# Minibinder variants against a 3-hydroxybutyryl-CoA dehydrogenase

The target is 3-hydroxybutyryl-CoA dehydrogenase from Gammaproteobacteria.

Target sequence: MYFLTSPLNAADLEKCAGIEYTADTMMTFHQMGSDVEKAKDTYAKLFKEKSEIFNKIVDEAKNSPVYADEKEAENAIENFKSKWKKYCLEHNID

Starting binder sequence: SRERRRRIRRRLRRLQREFRRLQREFERKYRAGLATAEQRRRYRLLAGLIQEYFRAVERLQGDPDADEEQIDELLFFAYMKVQLTREVVESI

A model of the two together, with the target as the first chain:
């Protein structure tokens, strides 16, 4: 099981990459059964300006189904990344 | 700033050393037949992502114009994944 070719290139050359990394990480943790709620406090201490959108990403990841099937879990992660990147681009959040 | 870049570099090196230690421990346990299919799946998922994040941080560190807050954010996510990897490996 692998993430095929992540778009983790030079982040300052790609708009909304920070949001994409966040969505990637939070949904990955959720599919692994980790407690993503704890990440809210750590993120707020490090990146105060973006804590609201980070909290929304965490909340949505928490409320998503966890898939036992490896392929479905990978699809869930990829879909979550794409949705939040699209949201970021549409709302010029970056 | 030069000081922030030095701190970032030190954090990256520490994290890379920790991750290499976990890789060796996982490989030893896996060769000994101790890891379940699920533990192997979780490890491989995390390890692939961690390596990609390390490469991204290294590229940005080589760019003096790169946004240092963005580099810190990548390191934070890499760190979280390394900690979760430790939990997986220690559960074996």
């Amino acid at each position: 099981m692998y993430f095929l070719t992540s778009p983790l290139n030079a982040a300052d050359l790609e708009k909304c990459a920070g949001i994409e990394y966040t969505a990637d990480t939070m949904m990955t943790f959720h599919q692994m059964g980790s407690d993503v709620e704890k990440a809210k406090d750590t993120y707020a201490k490090l990146f105060k300006e973006k804590s609201e959108i980070f909290n929304k990403i965490v909340d949505e990841a928490k409320n998503s189904p966890v898939y036992a099937d490896e392929k479905e879990a990978e699809n869930a992660i990829e879909n979550f990344k794409s949705k939040w990147k699209k949201y970021c681009l549409e709302h010029n959040i970056d | 700033s030069r000081e922030r870049r030095r701190r970032i570099r030190r954090r990256l090196r520490r994290l890379q050393r920790e991750f290499r230690r976990l890789q060796r421990e996982f490989e030893r346990k896996y060769r000994a037949g101790l890891a379940t299919a699920e533990q192997r799946r979780r490890y491989r998922l995390l390890a692939g992502l961690i390596q990609e994040y390390f490469r991204a941080v290294e590229r940005l560190q080589g760019d003096p114009d790169a946004d240092e807050e963005q580099i810190d954010e990548l390191l934070f996510f890499a760190y979280m994944k390394v900690q979760l990897t430790r939990e997986v490996v220690e559960s074996i």

Every structure and every shift in binding described here is a computed prediction that no measurement has confirmed.

## Binder helices 2 and 3 and their connecting loop

Q: What does E52→R + Y53→L, in binder helix 2, do to the starting design?

A: Computed binding goes down. The pair reverses a charge and trades an aromatic ring for a smaller aliphatic group. Neither design can be placed reliably on the target, so contacts offer no explanation, and the start remains the running best.

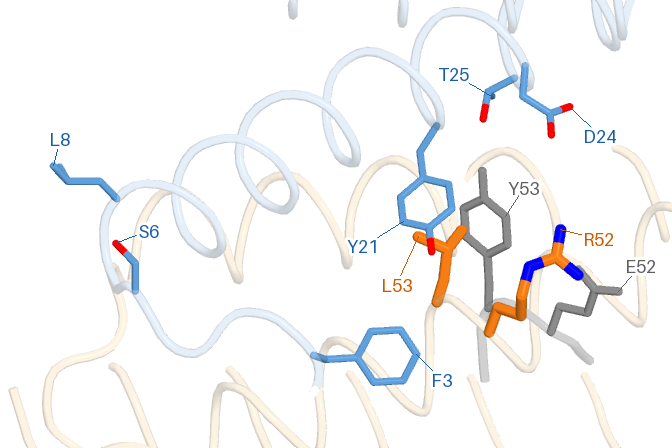
Binder mutations E52→R + Y53→L, with old side chains in gray, new ones in orange, and target residues including Y21, D24 and T25 in blue. Dashes in these pictures mark polar contacts in a single prediction; the discussion ignores those that don't recur across predictions.

Q: How does E73→Y fare in helix 3?

A: This design is predicted to bind more weakly than the start. Tyrosine offers a broad ring in place of a negative charge, but the binder's position stays uncertain, so neither side chain has an identifiable partner.

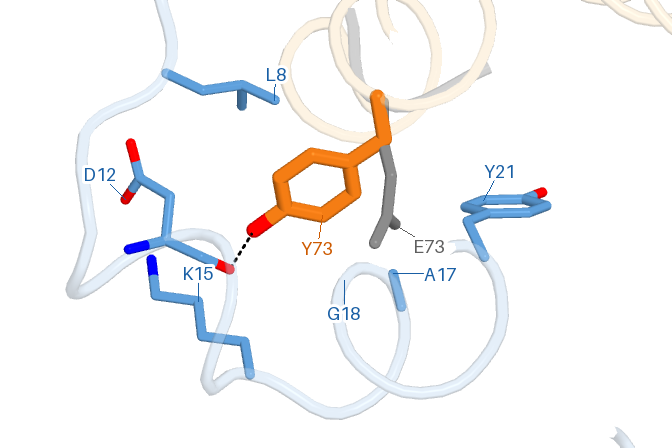
E73→Y near target A17, G18 and Y21, with the old binder laid onto the new pose.

Q: What about its neighbour, L74→N?

A: The modelled interaction gets weaker. Asparagine is more polar than leucine and less comfortable in a helix. Either property could matter, though there is no dependable complex in which to check.

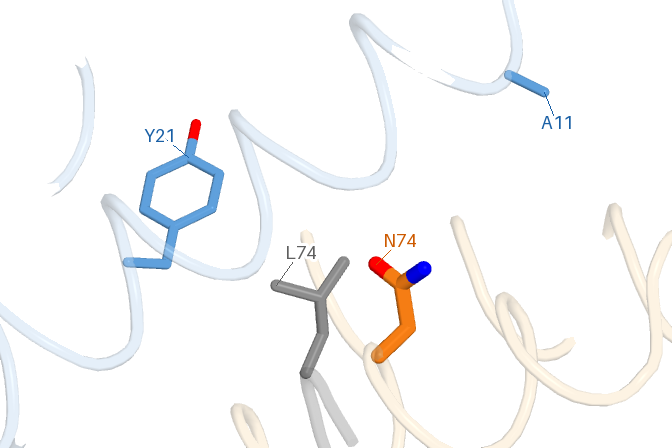
L74→N beside target A11 and Y21.

Q: Back in helix 2, what follows from L45→K?

A: It is expected to reduce affinity. A compact hydrophobic side chain becomes long and positively charged. With the docking unsettled before and after, the cause remains open.

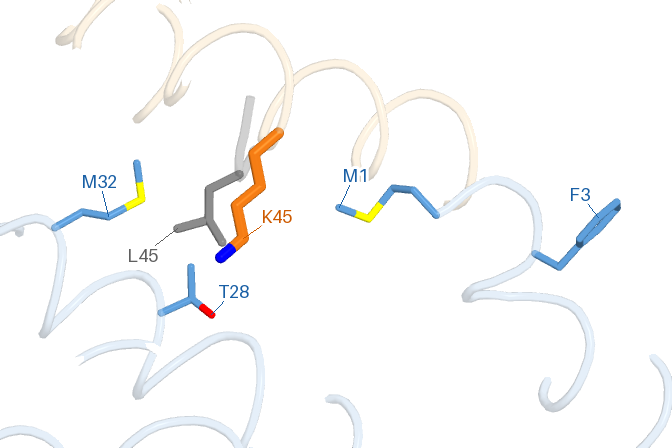
L45→K with target M1, F3, T28 and M32.

Q: What happens with a tryptophan in helix 3, E73→W?

A: Computed binding falls, again without a trustworthy placement. Both aromatic replacements rank below glutamate, which suggests that this position prefers the acid or has little room for a ring.

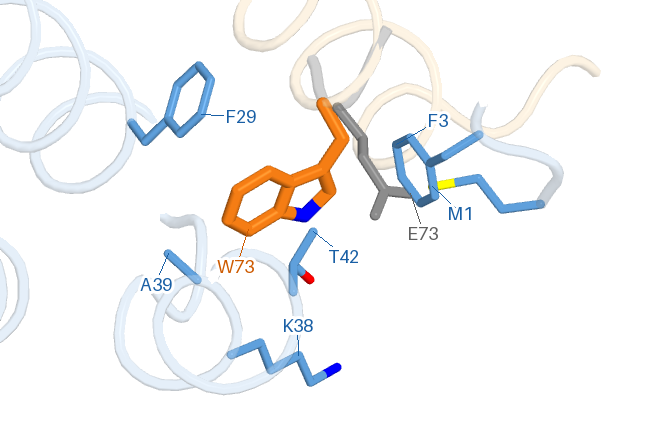
E73→W near target F29, K38 and T42, with the old binder superimposed on the new pose.

Q: And A66→L, in the loop between these helices?

A: The design is predicted to bind more weakly, so the start is still the running best. Leucine adds hydrophobic bulk to the loop, but neither model is certain enough to show why that costs anything.

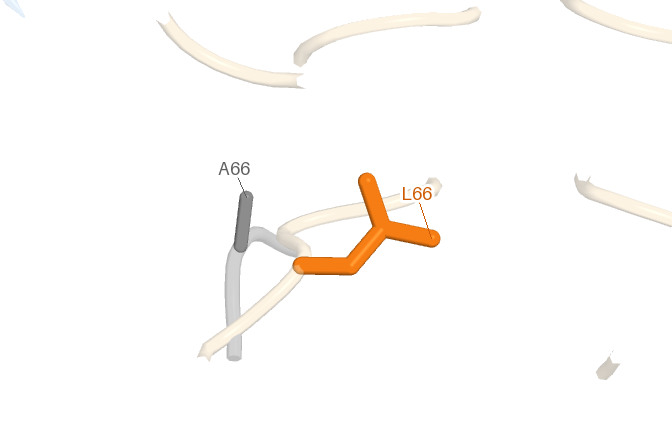
A66→L, with the old binder laid onto the new pose and no target residue close enough to draw.

## The surface around target Y21, F29 and F47

Q: What comes of changing two helix 3 residues together, Q70→L + K81→A?

A: The modelled interaction gets much stronger, and this design becomes the running best. Where the start has no well-defined placement, binder L70 now rests against target A17 and Y21, and binder A81 against target F29. Nonpolar side chains plausibly suit these hydrophobic partners better than an amide and a long, charged lysine. Both mutations are carried forward, and their contributions cannot be separated.

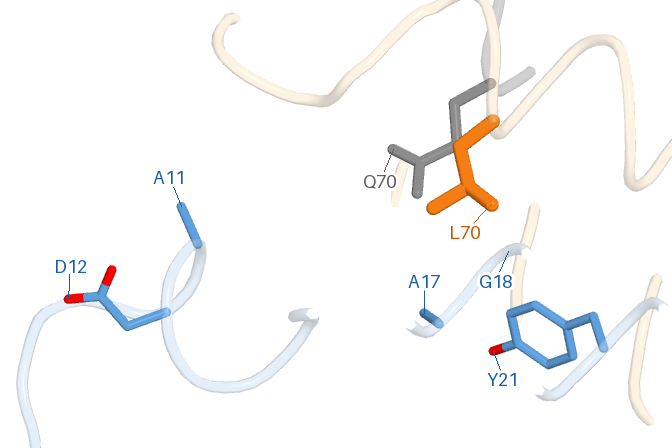
Q70→L with target residues including A17, G18 and Y21.

Q: Building on that design, what does F76→R do in helix 3?

A: Computed binding drops sharply. Binder F76 nestles among target T42, Y43, L46 and F47, whereas arginine keeps only L46 and F47 as partners. The likely cost is lost packing, together with a charge brought into a largely hydrophobic patch. The phenylalanine stays.

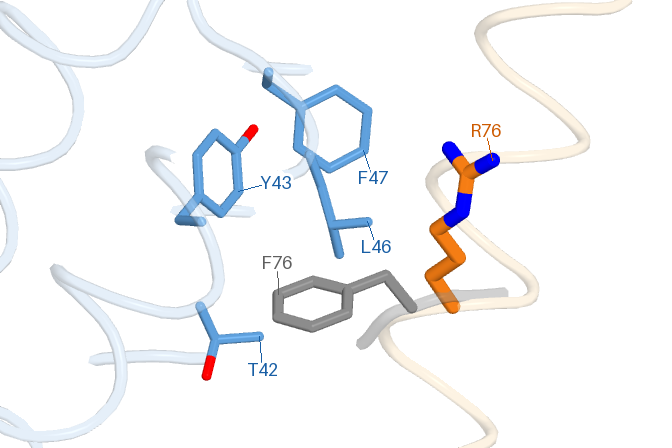
F76→R among target T42, Y43, L46 and F47.

Q: Suppose each helix receives a hydrophobic replacement, R41→I + F76→M?

A: This pair is expected to reduce affinity greatly, and the binder loses its defined position. In the running best, binder R41 hydrogen-bonds to the backbone of target Q31 and Y67, which an isoleucine side chain cannot do. Methionine keeps position 76 nonpolar but lacks the flat ring that meets target Y43 and F47. Either loss, or both, could be responsible.

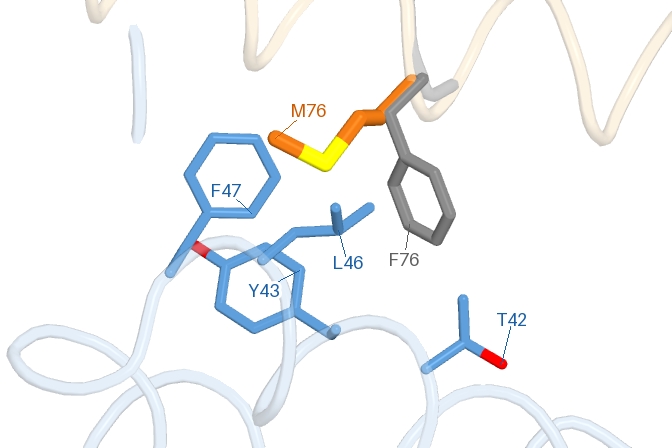
F76→M by target T42, Y43, L46 and F47, with the variant laid onto the earlier design's pose.

Q: What if an aromatic ring shifts one turn along helix 3, through F77→Q + A81→W?

A: The design is predicted to bind far more weakly, with no reliable docking. Glutamine removes the ring that lies against target Y21, T22, T25 and Y43, while tryptophan puts a very large group where alanine already touches target F29. A gap at one site and crowding at the other are both plausible.

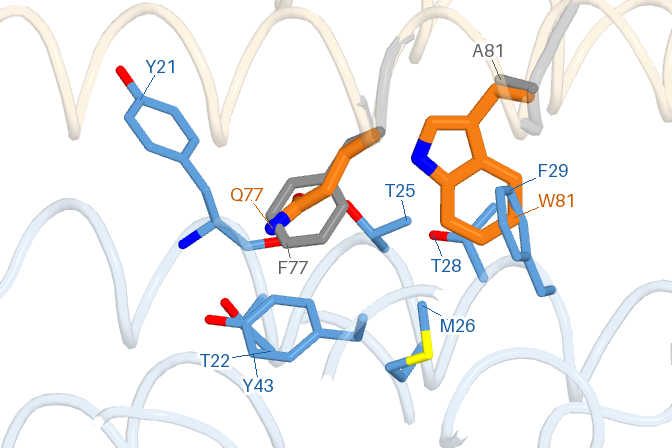
F77→Q + A81→W overlaid on the earlier design's pose, with target residues including Y21, T25, F29 and Y43.

## Helix 2 opposite target D24, M32 and E70

Q: How does helix 2 respond to exchanging charges for rings, R44→Y + E52→W?

A: The modelled interaction gets much weaker, and the complex becomes uncertain. Binder R44 forms a salt bridge with target E70 that tyrosine cannot reproduce. Binder E52 sits near the like charge of target D24, so removing it might ease repulsion, but any such relief fails to rescue the pair.

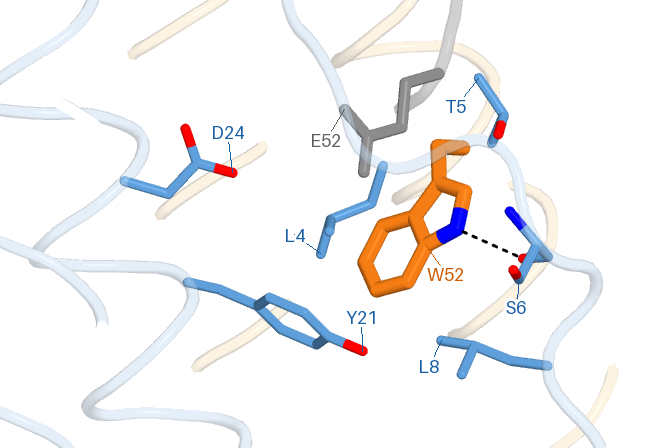
E52→W with target residues including L8, Y21 and D24.

Q: What does a larger hydrophobic residue do in L45→F?

A: Computed binding goes down steeply. Binder L45 only grazes target T28 and M32, which might suggest spare room, yet the phenylalanine design finds no convincing placement. Since lysine also fares poorly here in the starting design, leucine's compact, branched shape may be what fits.

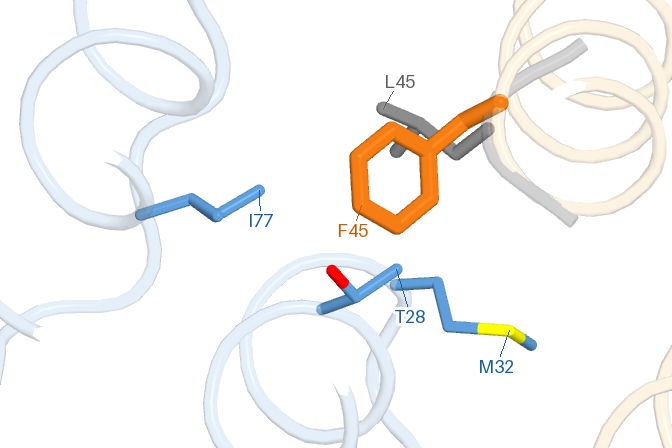
L45→F near target T28, M32 and I77, with the variant set onto the earlier design's pose.

Q: And R44→D on its own?

A: It is expected to reduce affinity substantially, leaving the running best unchanged. Aspartate cannot keep the salt bridge to target E70 and would set one acid opposite another. The new complex is too uncertain to inspect, but this single mutation supports the inference that R44's positive charge matters.

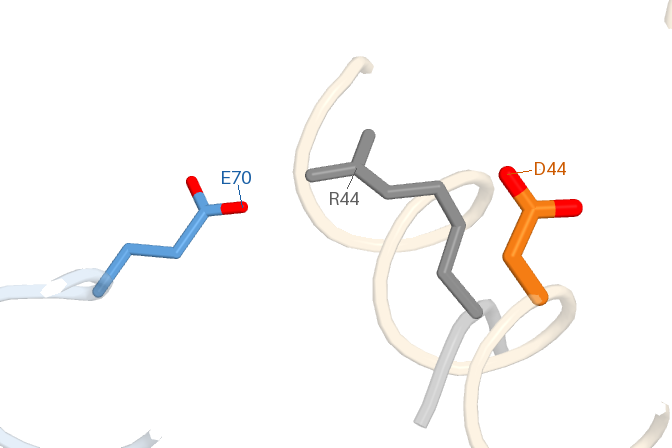
R44→D with target E70.

## From the binder's loop region to target Y21

Q: Early in helix 3, what is the effect of E69→W?

A: Computed binding stays about the same, and the mutation is not kept. Binder E69 touches target F47, and tryptophan extends that contact to target K50. Meanwhile binder E73 loses its salt bridge to that lysine, so the added packing and the lost charge pair may cancel.

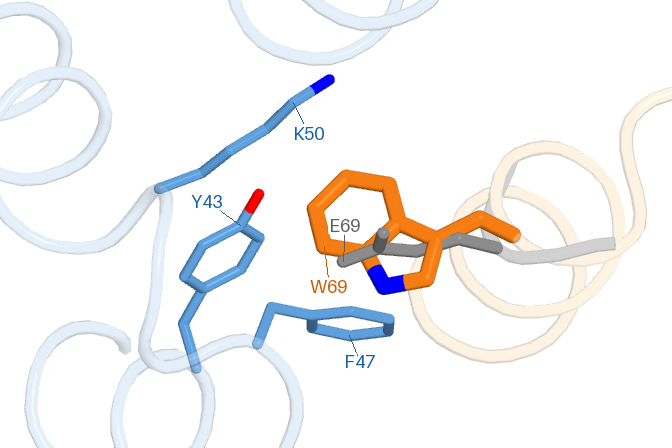
E69→W beside target Y43, F47 and K50.

Q: Where does A56→L + F77→N, spanning helices 2 and 3, leave the design?

A: It is predicted to bind more weakly than the running best. Leucine turns alanine's faint touch on target Y21 into fuller packing. Asparagine hydrogen-bonds to target T22 and still meets T25, but gives up the phenylalanine's contacts with target Y21 and Y43. Binder L70 also leaves target Y21, and binder E73 loses its hydrogen bond to target Y43. The new contacts apparently cannot replace the ring, although neither mutation is tested alone.

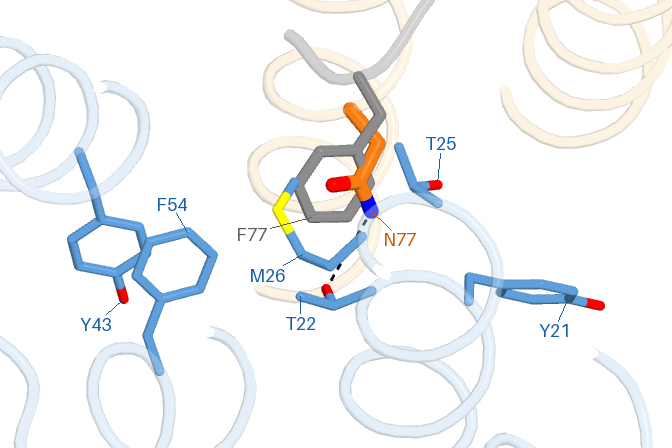
F77→N among target residues including Y21, T22, T25 and Y43.

Q: What about Q61→E, toward the end of helix 2?

A: The modelled interaction is essentially unchanged. Neither glutamine nor glutamate makes lasting contact with the target, which probably explains why the added charge matters so little. The running best keeps Q61.

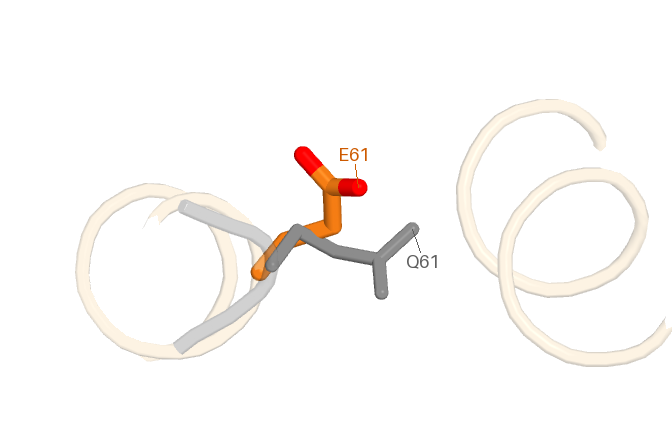
Q61→E, with no target residue near enough to be drawn.

Q: How does helix 3 take a new ring, L70→F?

A: Computed binding goes down, so leucine stays. Phenylalanine keeps leucine's contacts with target A17 and Y21 and adds G18, but other contacts rearrange. Binder F77 trades target Y21 for F54, while binder Y53 loses its hydrogen bond to the target Y21 backbone and settles against target T25. The extra bulk may disturb the surrounding fit, though no single lost contact is clearly responsible.

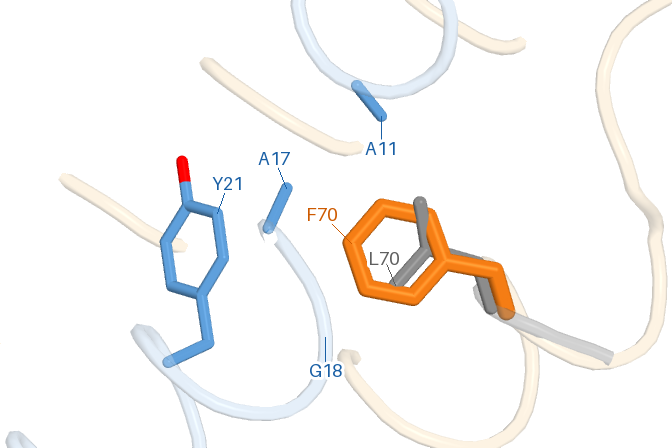
L70→F with target A11, A17, G18 and Y21.

Q: What does Y53→L do by itself in helix 2?

A: It is expected to enhance affinity, and this design becomes the running best. The binder's tyrosine leans on target Y21 and hydrogen-bonds both to that residue's backbone and to target T25. Leucine keeps only the packing. Binder A56 now sits against target Y21, while binder L70 loses that contact. The smaller side chain may seat helix 2 better, outweighing the lost hydrogen bonds. The same mutation ranks lower when paired with E52→R in the starting design, so either that partner or the different background could explain the contrast.

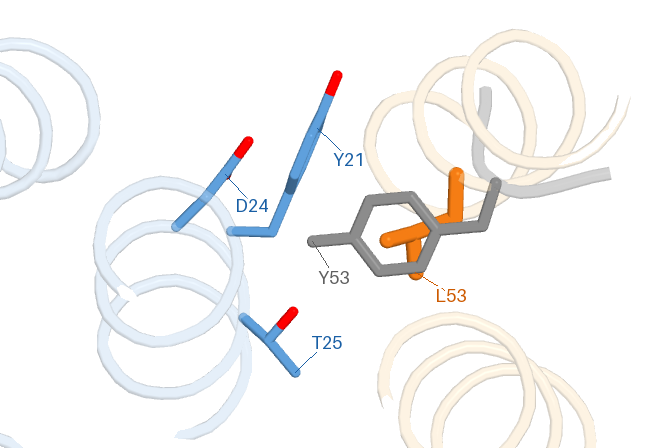
Y53→L beside target Y21, D24 and T25.

## The interface as a whole

The best design overall carries Y53→L + Q70→L + K81→A and is predicted to bind far more tightly than the start, in a confidently modelled complex.

Final binder sequence: SRERRRRIRRRLRRLQREFRRLQREFERKYRAGLATAEQRRRYRLLAGLIQELFRAVERLQGDPDADEELIDELLFFAYMAVQLTREVVESI

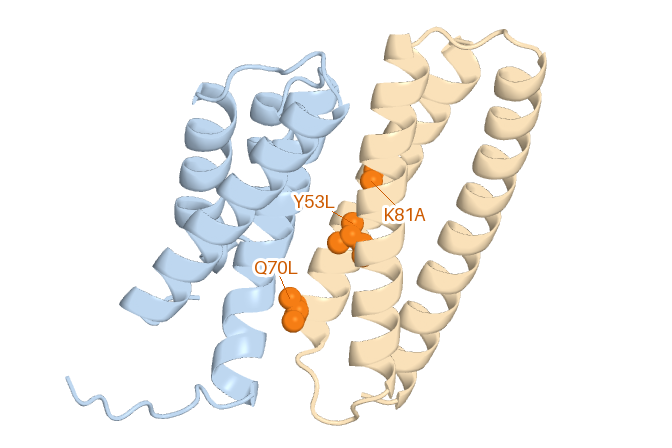
The whole final complex, with the target in pale blue, the binder in pale orange, and side chains that differ from the start as orange spheres.

The predictions favor a nonpolar face across binder helices 2 and 3, with side chains sized to their sites. Aromatic rings suit binder F76 and F77, which together cover target Y21, T22, T25, T42, Y43, L46 and F47. Leucine is preferred to the aromatic alternative at binder positions 45, 53 and 70, against target M32, Y21 and A17 respectively. Binder A56 and L74 also meet target Y21, while the small binder A81 joins binder L46, L49, M80 and L84 around target F29.

Around that face, the predictions favor keeping matched polar partners: binder R44 with target E70, binder E73 with target K50 and Y43, and, less certainly, binder R41 with the backbone of target Q31 and Y67. Binder positions 61 and 69 tolerate the replacements tried without gain. The models argue against putting charges or amides into the hydrophobic face, placing an acid opposite target E70, or adding a ring merely because a site seems to have room.